Q: The target is a phage head-tail adapter protein: MAGITLAQAQAQLDAYLAAEIAVLANQSYEISGRKFTRADLASIQLGIETWSNRVSLLSTRSQGRGRARTVVLGG

The starting binder is a nanobody, numbered sequentially along its chain: QVQLQESGGGTVQPGGSLKLSCSAAPETSLVIKIMGWFRQAPGQEREFVAGIRWRGGSTYYADSVKGRFTISRDNAMNAVYLQMNSVKAEDTAVYYCAAQFLRKELDDEKNYVYWGQGTQVTVSS

Predicted starting complex, target first:
Amino acid sequence: MAGITLAQAQAQLDAYLAAEIAVLANQSYEISGRKFTRADLASIQLGIETWSNRVSLLSTRSQGRGRARTVVLGG
Amino acid sequence: QVQLQESGGGTVQPGGSLKLSCSAAPETSLVIKIMGWFRQAPGQEREFVAGIRWRGGSTYYADSVKGRFTISRDNAMNAVYLQMNSVKAEDTAVYYCAAQFLRKELDDEKNYVYWGQGTQVTVSS
């Protein structure tokens, strides 16, 4: 998390979404030297989850949308 | 890159109707799980309006719009619509469509990671 910008997290999410699109069409896709195929769909979806959560967190902090105030811990 | 395009905004009188559209590229619709509409009035926080699951079509609405607004989708057109009926002055806002790529809560803004640019709806006498 620390040291990752919103733009970097967005780029990773875009790559995993592109990978899912490709493997659903029975194509392969490469991210950072790793090749993904239909057999890797679960790993792709985990990447989507990971990077979606990172984009969400970074967007909230950088844009201050509704969460800029101090919050009481409550889960 | 996911791109969402809103259209259909404009001026409408109280009690009138307006239909908003949000489209995505055909390949993007393969990976979208949930689409939602949010709105932001001047000086207000952005708030949830309505959401729909891409598969199965189940919907969820904010209490303030239940019975007046209907969200629907057209899988062939890769589009989501918001039918706004019986509009009120309080419905004046910029309306945004947004997408989730995970199957999470429809009304939680932080789950939506791609957003359109917004379309203005003005309800005026």

A: All structures and binding effects here are model predictions, so experiments might show something different.

Q: The first mutant makes two edits in the binder's CDR1 loop, L30A and V31T. What happens?

A: In the starting design, our initial template, Leu30 grazes the target's Ile21 and Leu24, while Val31 rests against its Leu17, Glu20 and Ile21. The mutant ranks worse. It has no reliably predicted position on the target, so its contacts are unknown. Both edits remove hydrophobic surface beside a largely nonpolar patch, which may be the cause, but this pair cannot separate their effects.

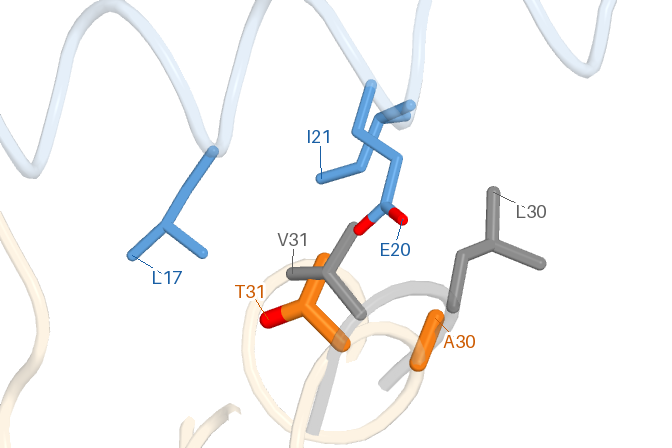
L30A and V31T are shown with target Leu17, Glu20 and Ile21, with old side chains in gray, new ones in orange and target residues in blue. In every panel, a dashed line is a polar contact in that particular model; only those that persist from model to model count as bonds in the text.

Q: What about V113Y, in CDR3?

A: Val113 sits among the target's Leu13, Ser52 and Val55, all in helices. Tyrosine there makes a poorer predicted binder, with no dependable pose. Its large ring probably does not fit the space that valine occupies.

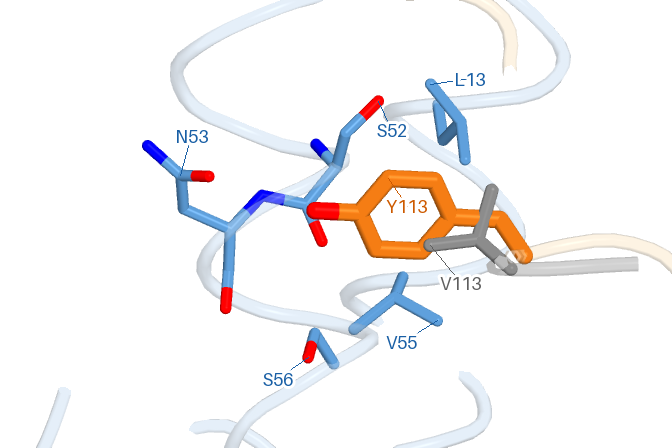
V113Y is laid onto the template's pose beside target Leu13, Ser52, Asn53, Val55 and Ser56.

Q: How does F101I, also in CDR3, fare?

A: Phe101 lies against the target's Leu17. This mutant ranks far worse and cannot be placed with confidence. Isoleucine is still hydrophobic, so the position seems sensitive to the exact shape of its side chain.

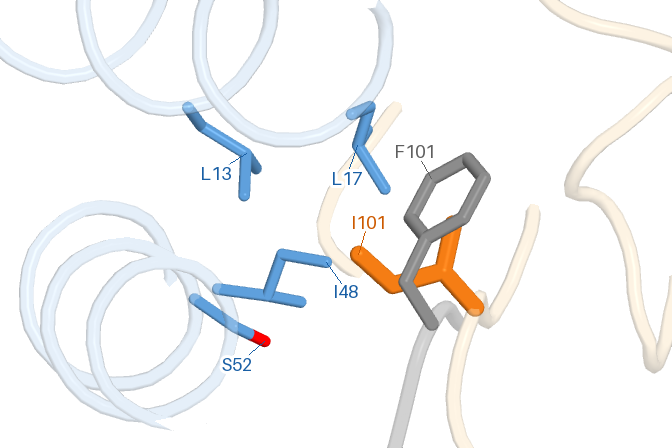
F101I appears with target Leu13, Leu17, Ile48 and Ser52.

Q: K33R keeps a positive charge in CDR1. What does it do?

A: Lys33 makes only marginal contact with the target's Glu20. The mutant ranks about the same, and the template keeps lysine. Arg33 forms a salt bridge with that glutamate, and the binder shifts on the target. The shift, or the cost of pulling charged groups out of water, may offset the new pairing.

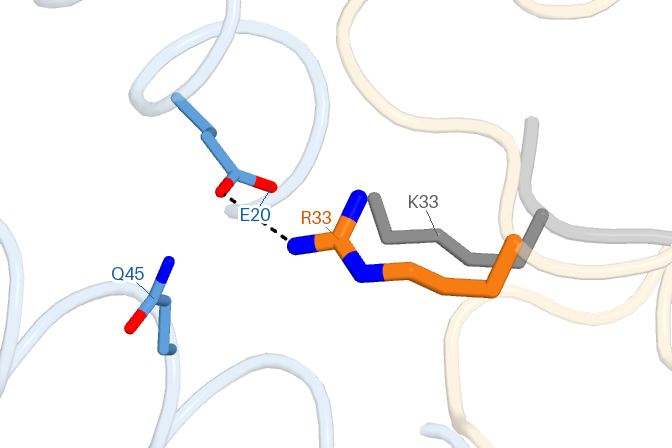
K33R is drawn with target Glu20 and Gln45.

Q: And if L30P is combined with F101I?

A: Leu30 brushes the target's Ile21 and Leu24, and Phe101 meets its Leu17. The pair is predicted to bind worse, and its placement is uncertain. Proline could constrain CDR1, but F101I is already damaging alone, so little can be concluded about L30P.

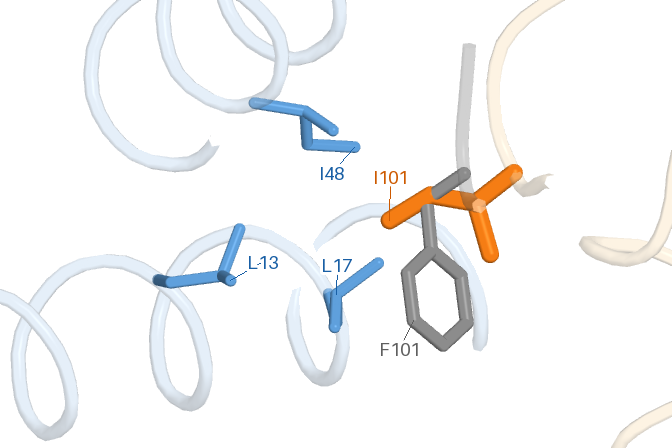
The F101I edit of this pair is shown with target Leu13, Leu17 and Ile48.

Q: What comes of K110S in CDR3?

A: Lys110 has a backbone hydrogen bond with the target's Ser56. The mutant ranks better and becomes the template. Ser110 keeps the same bond, so that contact does not explain the gain. One possibility is that a long, positively charged side chain is unwelcome near the arginines in the target's tail.

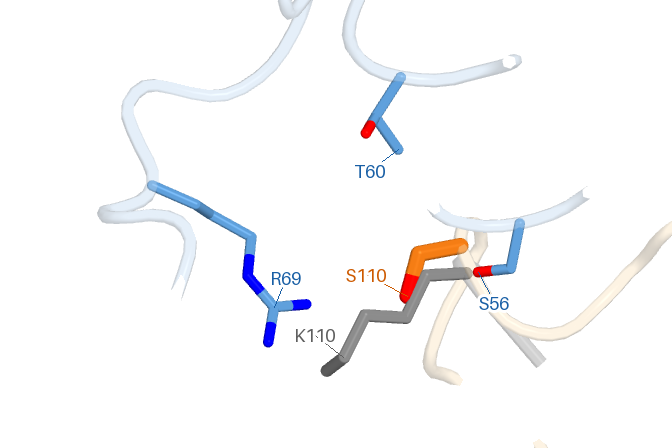
K110S appears beside target Ser56, Thr60 and Arg69.

Q: With Ser110 in place, how do the CDR3 edits L102W and N111S do?

A: Leu102 leans on the target's Glu49 and Ser52, while Asn111 just reaches its Ser56. The result is a poorer predicted binder. Trp102 lies against target Gln45 and Glu49 and hydrogen-bonds to the latter, but leaves Ser52. The binder's Ser111 stays in faint contact with target Ser56. Losing leucine's fit may outweigh the new bond, though either edit could contribute.

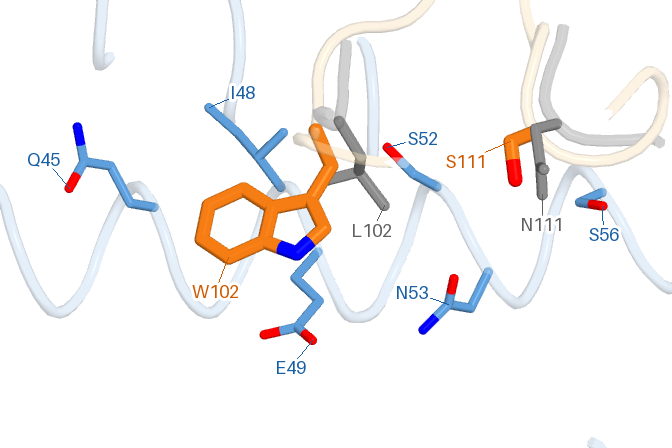
L102W and N111S are shown with target Gln45, Ile48, Glu49, Ser52, Asn53 and Ser56.

Q: V113I lengthens a side chain by one carbon. What is the effect?

A: In this template, Val113 nestles against the target's Leu13, Ser52 and Val55 and has a backbone hydrogen bond with its Gln10. The mutant is predicted to bind far worse. No trustworthy pose emerges, which suggests there is very little spare room around the valine.

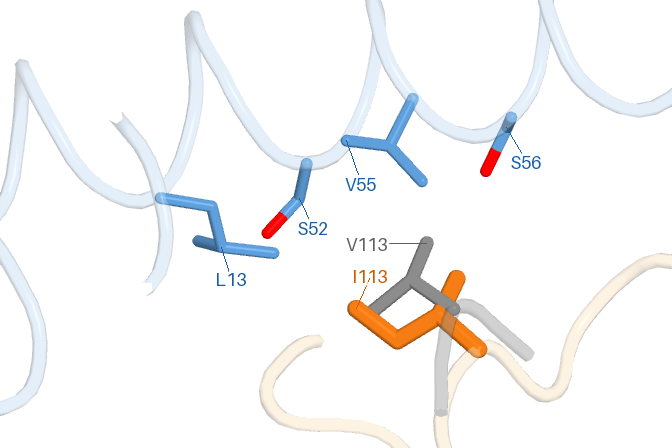
V113I is drawn among target Leu13, Ser52, Val55 and Ser56.

Q: What about two aromatic residues in CDR3, through L102Y and D108W?

A: Leu102 contacts the target's Glu49 and Ser52, and Asp108 lightly touches its Arg69. This mutant ranks far worse, with no convincing placement. The added bulk may disturb the loop, and removing a negative charge near an arginine may also cost something. Neither edit can be singled out.

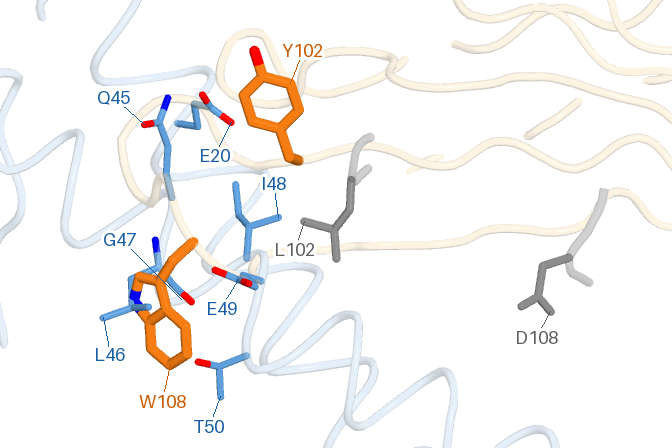
L102Y and D108W are laid onto the template's pose, with target Glu20 and the stretch from Gln45 to Thr50.

Q: What does L102W do alone?

A: It again replaces the leucine lying against the target's Glu49 and Ser52, and the mutant ranks worse. Trp102 trades target Ser52 for Gln45 while staying on Glu49. Elsewhere, the binder's Tyr114 loses its packing against target Asp14. Tryptophan is therefore unfavorable even without N111S, perhaps because accommodating its ring changes how the rest of CDR3 sits.

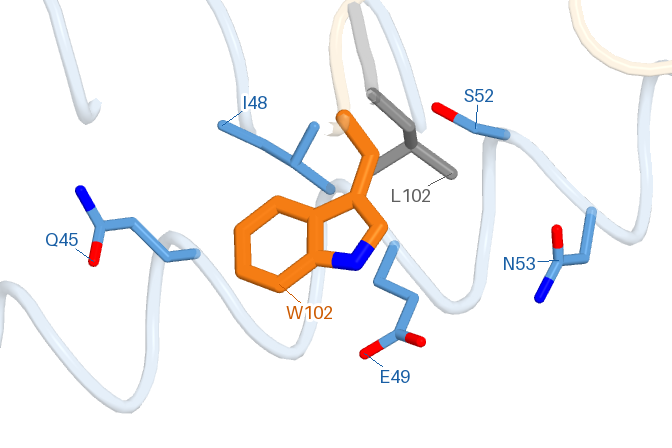
L102W appears with target Gln45, Ile48, Glu49, Ser52 and Asn53.

Q: Back at binder position 110, how does S110F compare?

A: Ser110 holds the target's Ser56 through a backbone hydrogen bond. The mutant is predicted to bind about as well, so serine stays. Phe110 retains the bond and spreads over the target's Ser59, Thr60, Gln63 and Arg65. That surface is polar, so covering it with a hydrophobic ring probably earns little.

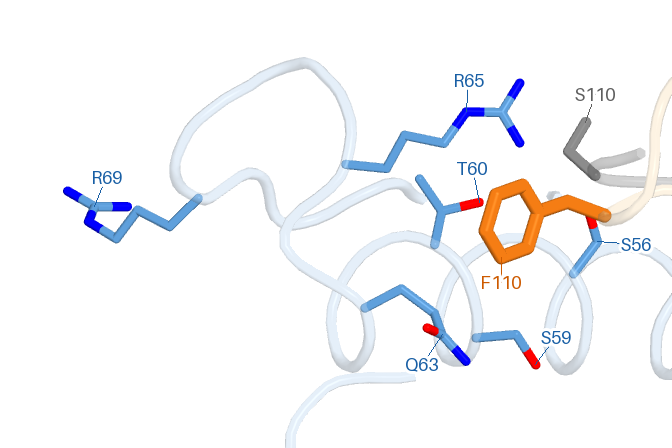
S110F is shown with target Ser56, Ser59, Thr60, Gln63, Arg65 and Arg69.

Q: F101Y adds a hydroxyl to the ring. How does that rank?

A: Phe101 presses against the target's Leu17, and the tyrosine mutant ranks worse. Tyr101 keeps the same partner, so the contacts offer no explanation. The hydroxyl may be awkward to accommodate in mostly nonpolar surroundings.

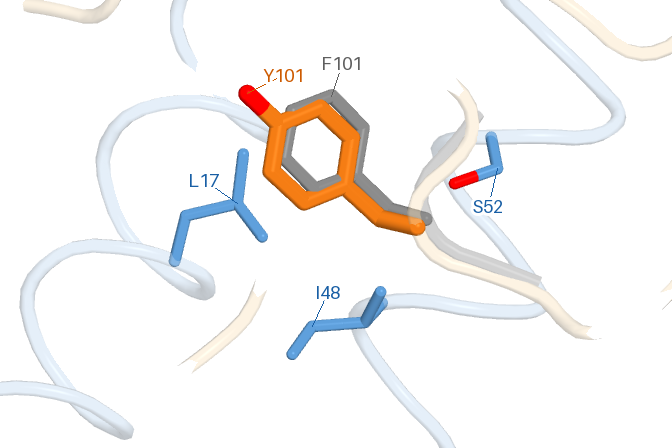
F101Y is drawn beside target Leu17, Ile48 and Ser52.

Q: And V113S?

A: Val113 fits against the target's Leu13, Ser52 and Val55, with its backbone hydrogen bond to target Gln10. Serine gives a far poorer predicted binder whose pose is unresolved. A small polar group probably cannot replace valine's hydrophobic contact. Taken with tyrosine and isoleucine, this suggests that both size and nonpolar character matter here.

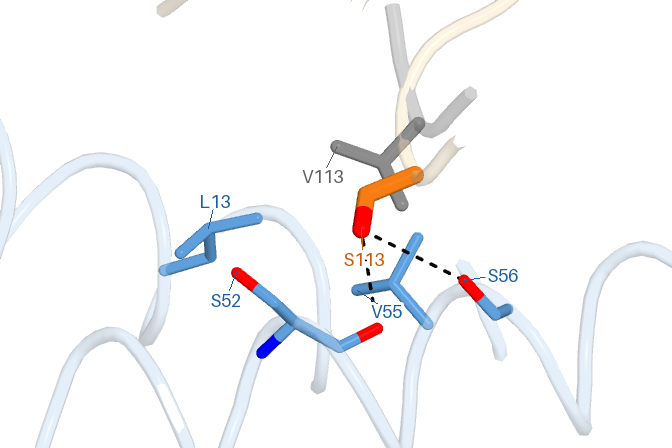
V113S appears among target Leu13, Ser52, Val55 and Ser56.

Q: What happens next door in CDR3, with Y114F?

A: Tyr114 lies along the target's Gln10, Leu13, Asp14 and Leu17, hydrogen-bonding to Gln10 and Asp14. The mutant is predicted to bind worse. Phe114 still touches the leucines but loses the polar partners. Tyrosine seems to suit this mixed surface because its ring covers the nonpolar part while its hydroxyl is available for hydrogen bonding.

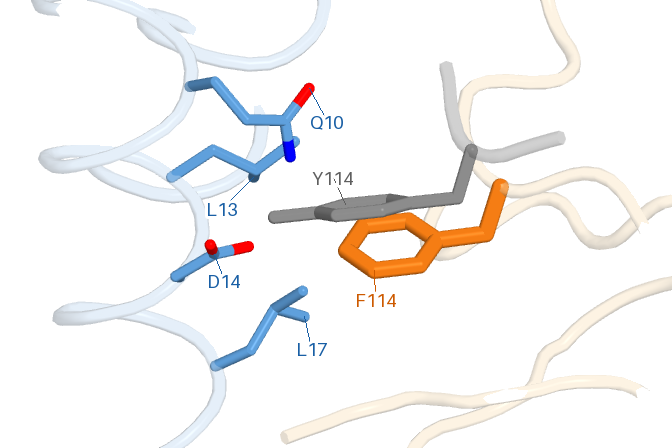
Y114F is shown with target Gln10, Leu13, Asp14 and Leu17.

Q: How does V31T do by itself?

A: Val31 in CDR1 sits against the target's Leu17, Glu20 and Ile21. The mutant ranks far worse and has no reliable pose. Threonine is nearly the same shape as valine, with a hydroxyl in place of a methyl group. The likely problem is therefore polarity against the target's leucine and isoleucine.

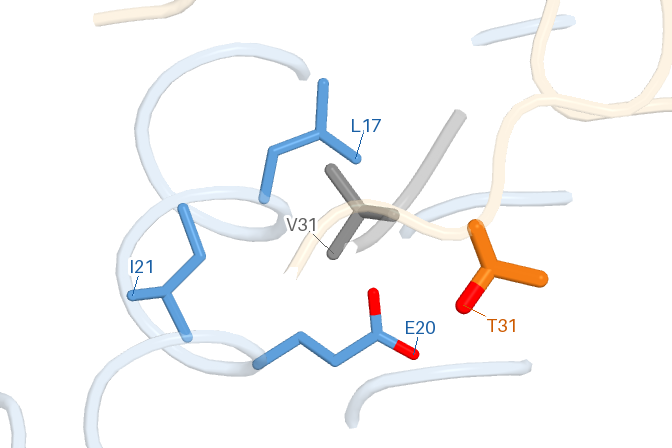
V31T is drawn with target Leu17, Glu20 and Ile21.

Q: What about E109L in CDR3?

A: Glu109 has no consistent contact with the target. The edit yields a poorer predicted binder. Leu109 finds no lasting partner either, so direct contacts do not account for this. The glutamate might support the loop's shape or offer longer-range attraction to the target's arginines.

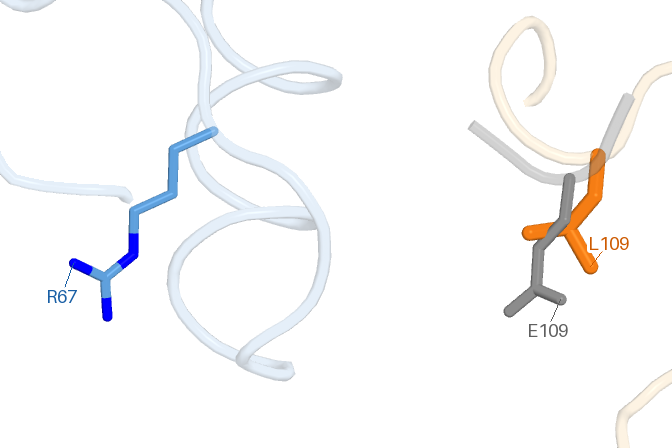
E109L appears with target Arg67.

Q: How does F101V turn out?

A: Phe101's partner is still the target's Leu17. This mutant is predicted to bind better and becomes the template, carrying K110S with it. Val101 touches the target's Leu13, Leu17 and Ile48, although the binder's Tyr114 gives up its packing against target Asp14. A compact side chain may let the loop settle closer to this hydrophobic patch. Since the slightly longer isoleucine ranks far worse than phenylalanine, any such fit appears to be very specific.

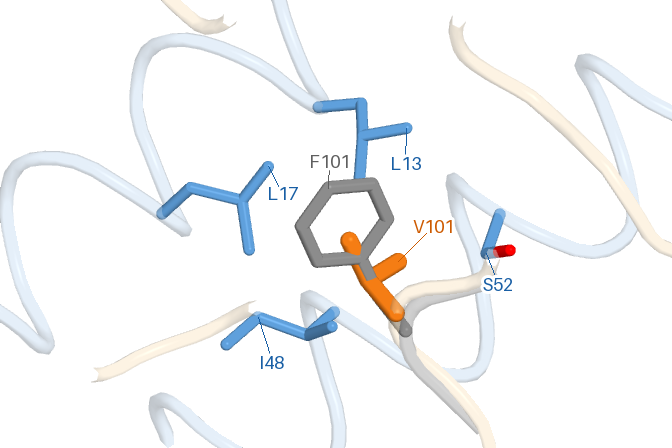
F101V is shown with target Leu13, Leu17, Ile48 and Ser52.

Q: What does V113I do in this new template?

A: Val113 here contacts the target's Leu13, Ser52 and Val55. The mutant ranks worse. Ile113 rests on target Val55 and Ser56, having left Leu13 and Ser52. The extra carbon seems to displace the side chain from the spot where valine bridges two helical stretches.

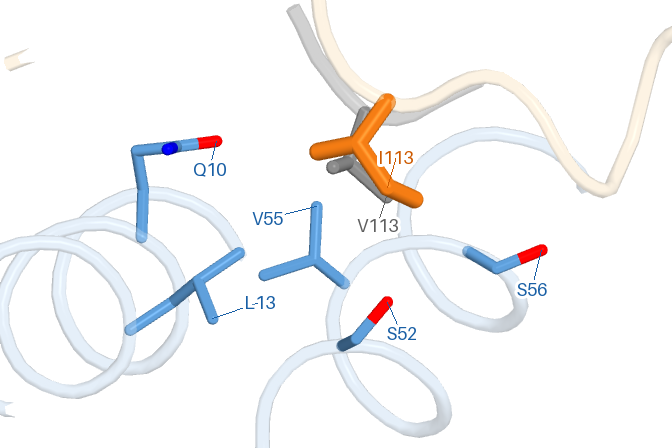
V113I is drawn with target Gln10, Leu13, Ser52, Val55 and Ser56.

Q: And L30I in CDR1, together with G56D in CDR2?

A: In the current template, Leu30 leans on the target's Ile21, while the binder's Gly56 makes no persistent contact. The mutant is a better predicted binder, and both edits are kept. Ile30 now meets the target's Leu24, and the binder's Asp56 has no regular partner. The gain could come from the altered hydrophobic fit or from an indirect effect of the aspartate, but no mutant isolates either.

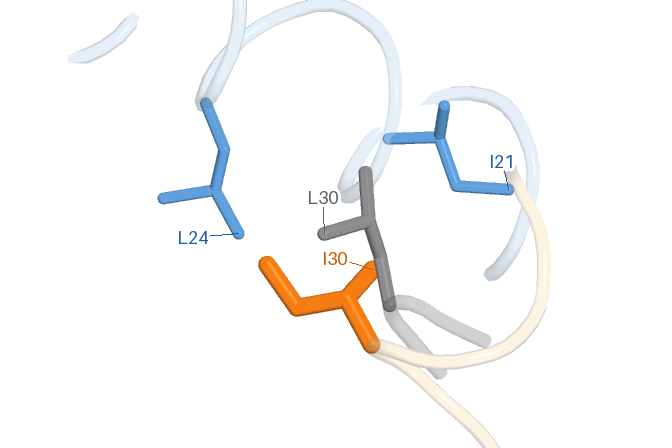
The L30I edit appears with target Ile21 and Leu24.

Q: Which design is best overall?

A: The one carrying L30I, G56D, F101V and K110S: QVQLQESGGGTVQPGGSLKLSCSAAPETSIVIKIMGWFRQAPGQEREFVAGIRWRDGSTYYADSVKGRFTISRDNAMNAVYLQMNSVKAEDTAVYYCAAQVLRKELDDESNYVYWGQGTQVTVSS

It ranks far better than the starting design, and its interface is predicted with moderate confidence.

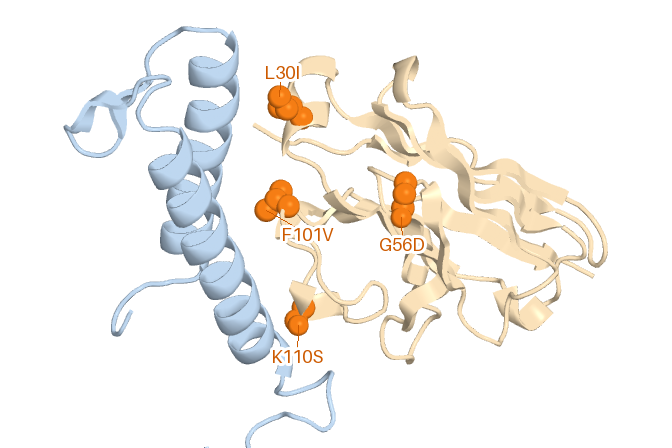
The whole final complex is shown with the target in pale blue, the binder in pale orange and the side chains that differ from the start as orange spheres.

Q: So what does this target want from a binder?

A: The predictions favor compact hydrophobic side chains fitted closely to its helices. In CDR3, Val101 covers target Leu13 and Leu17, and Val113 covers target Leu13 and Val55. Tyr114 lies on the same leucines and hydrogen-bonds to target Asp14, and is preferred with its hydroxyl. In CDR1, Val31 meets target Leu17 and Ile21. Ile30 reaches target Leu24, though its benefit is seen only together with G56D.

Around that core, the binder's Leu102 suits target Glu49 and Ser52. Binder position 110 makes a backbone hydrogen bond with target Ser56, where serine is favored over lysine and phenylalanine adds nothing further. The binder's Lys104 hydrogen-bonds to target Asn53 and its framework Glu45 touches target Arg67, but no edit tests these.

The predictions disfavor polar replacements at binder positions 31 and 113, anything larger than valine at 113, tryptophan at 102, isoleucine or tyrosine at 101, and leucine in place of Glu109. They reward a precise fit on the hydrophobic patch more than extra contacts with the polar surface around it.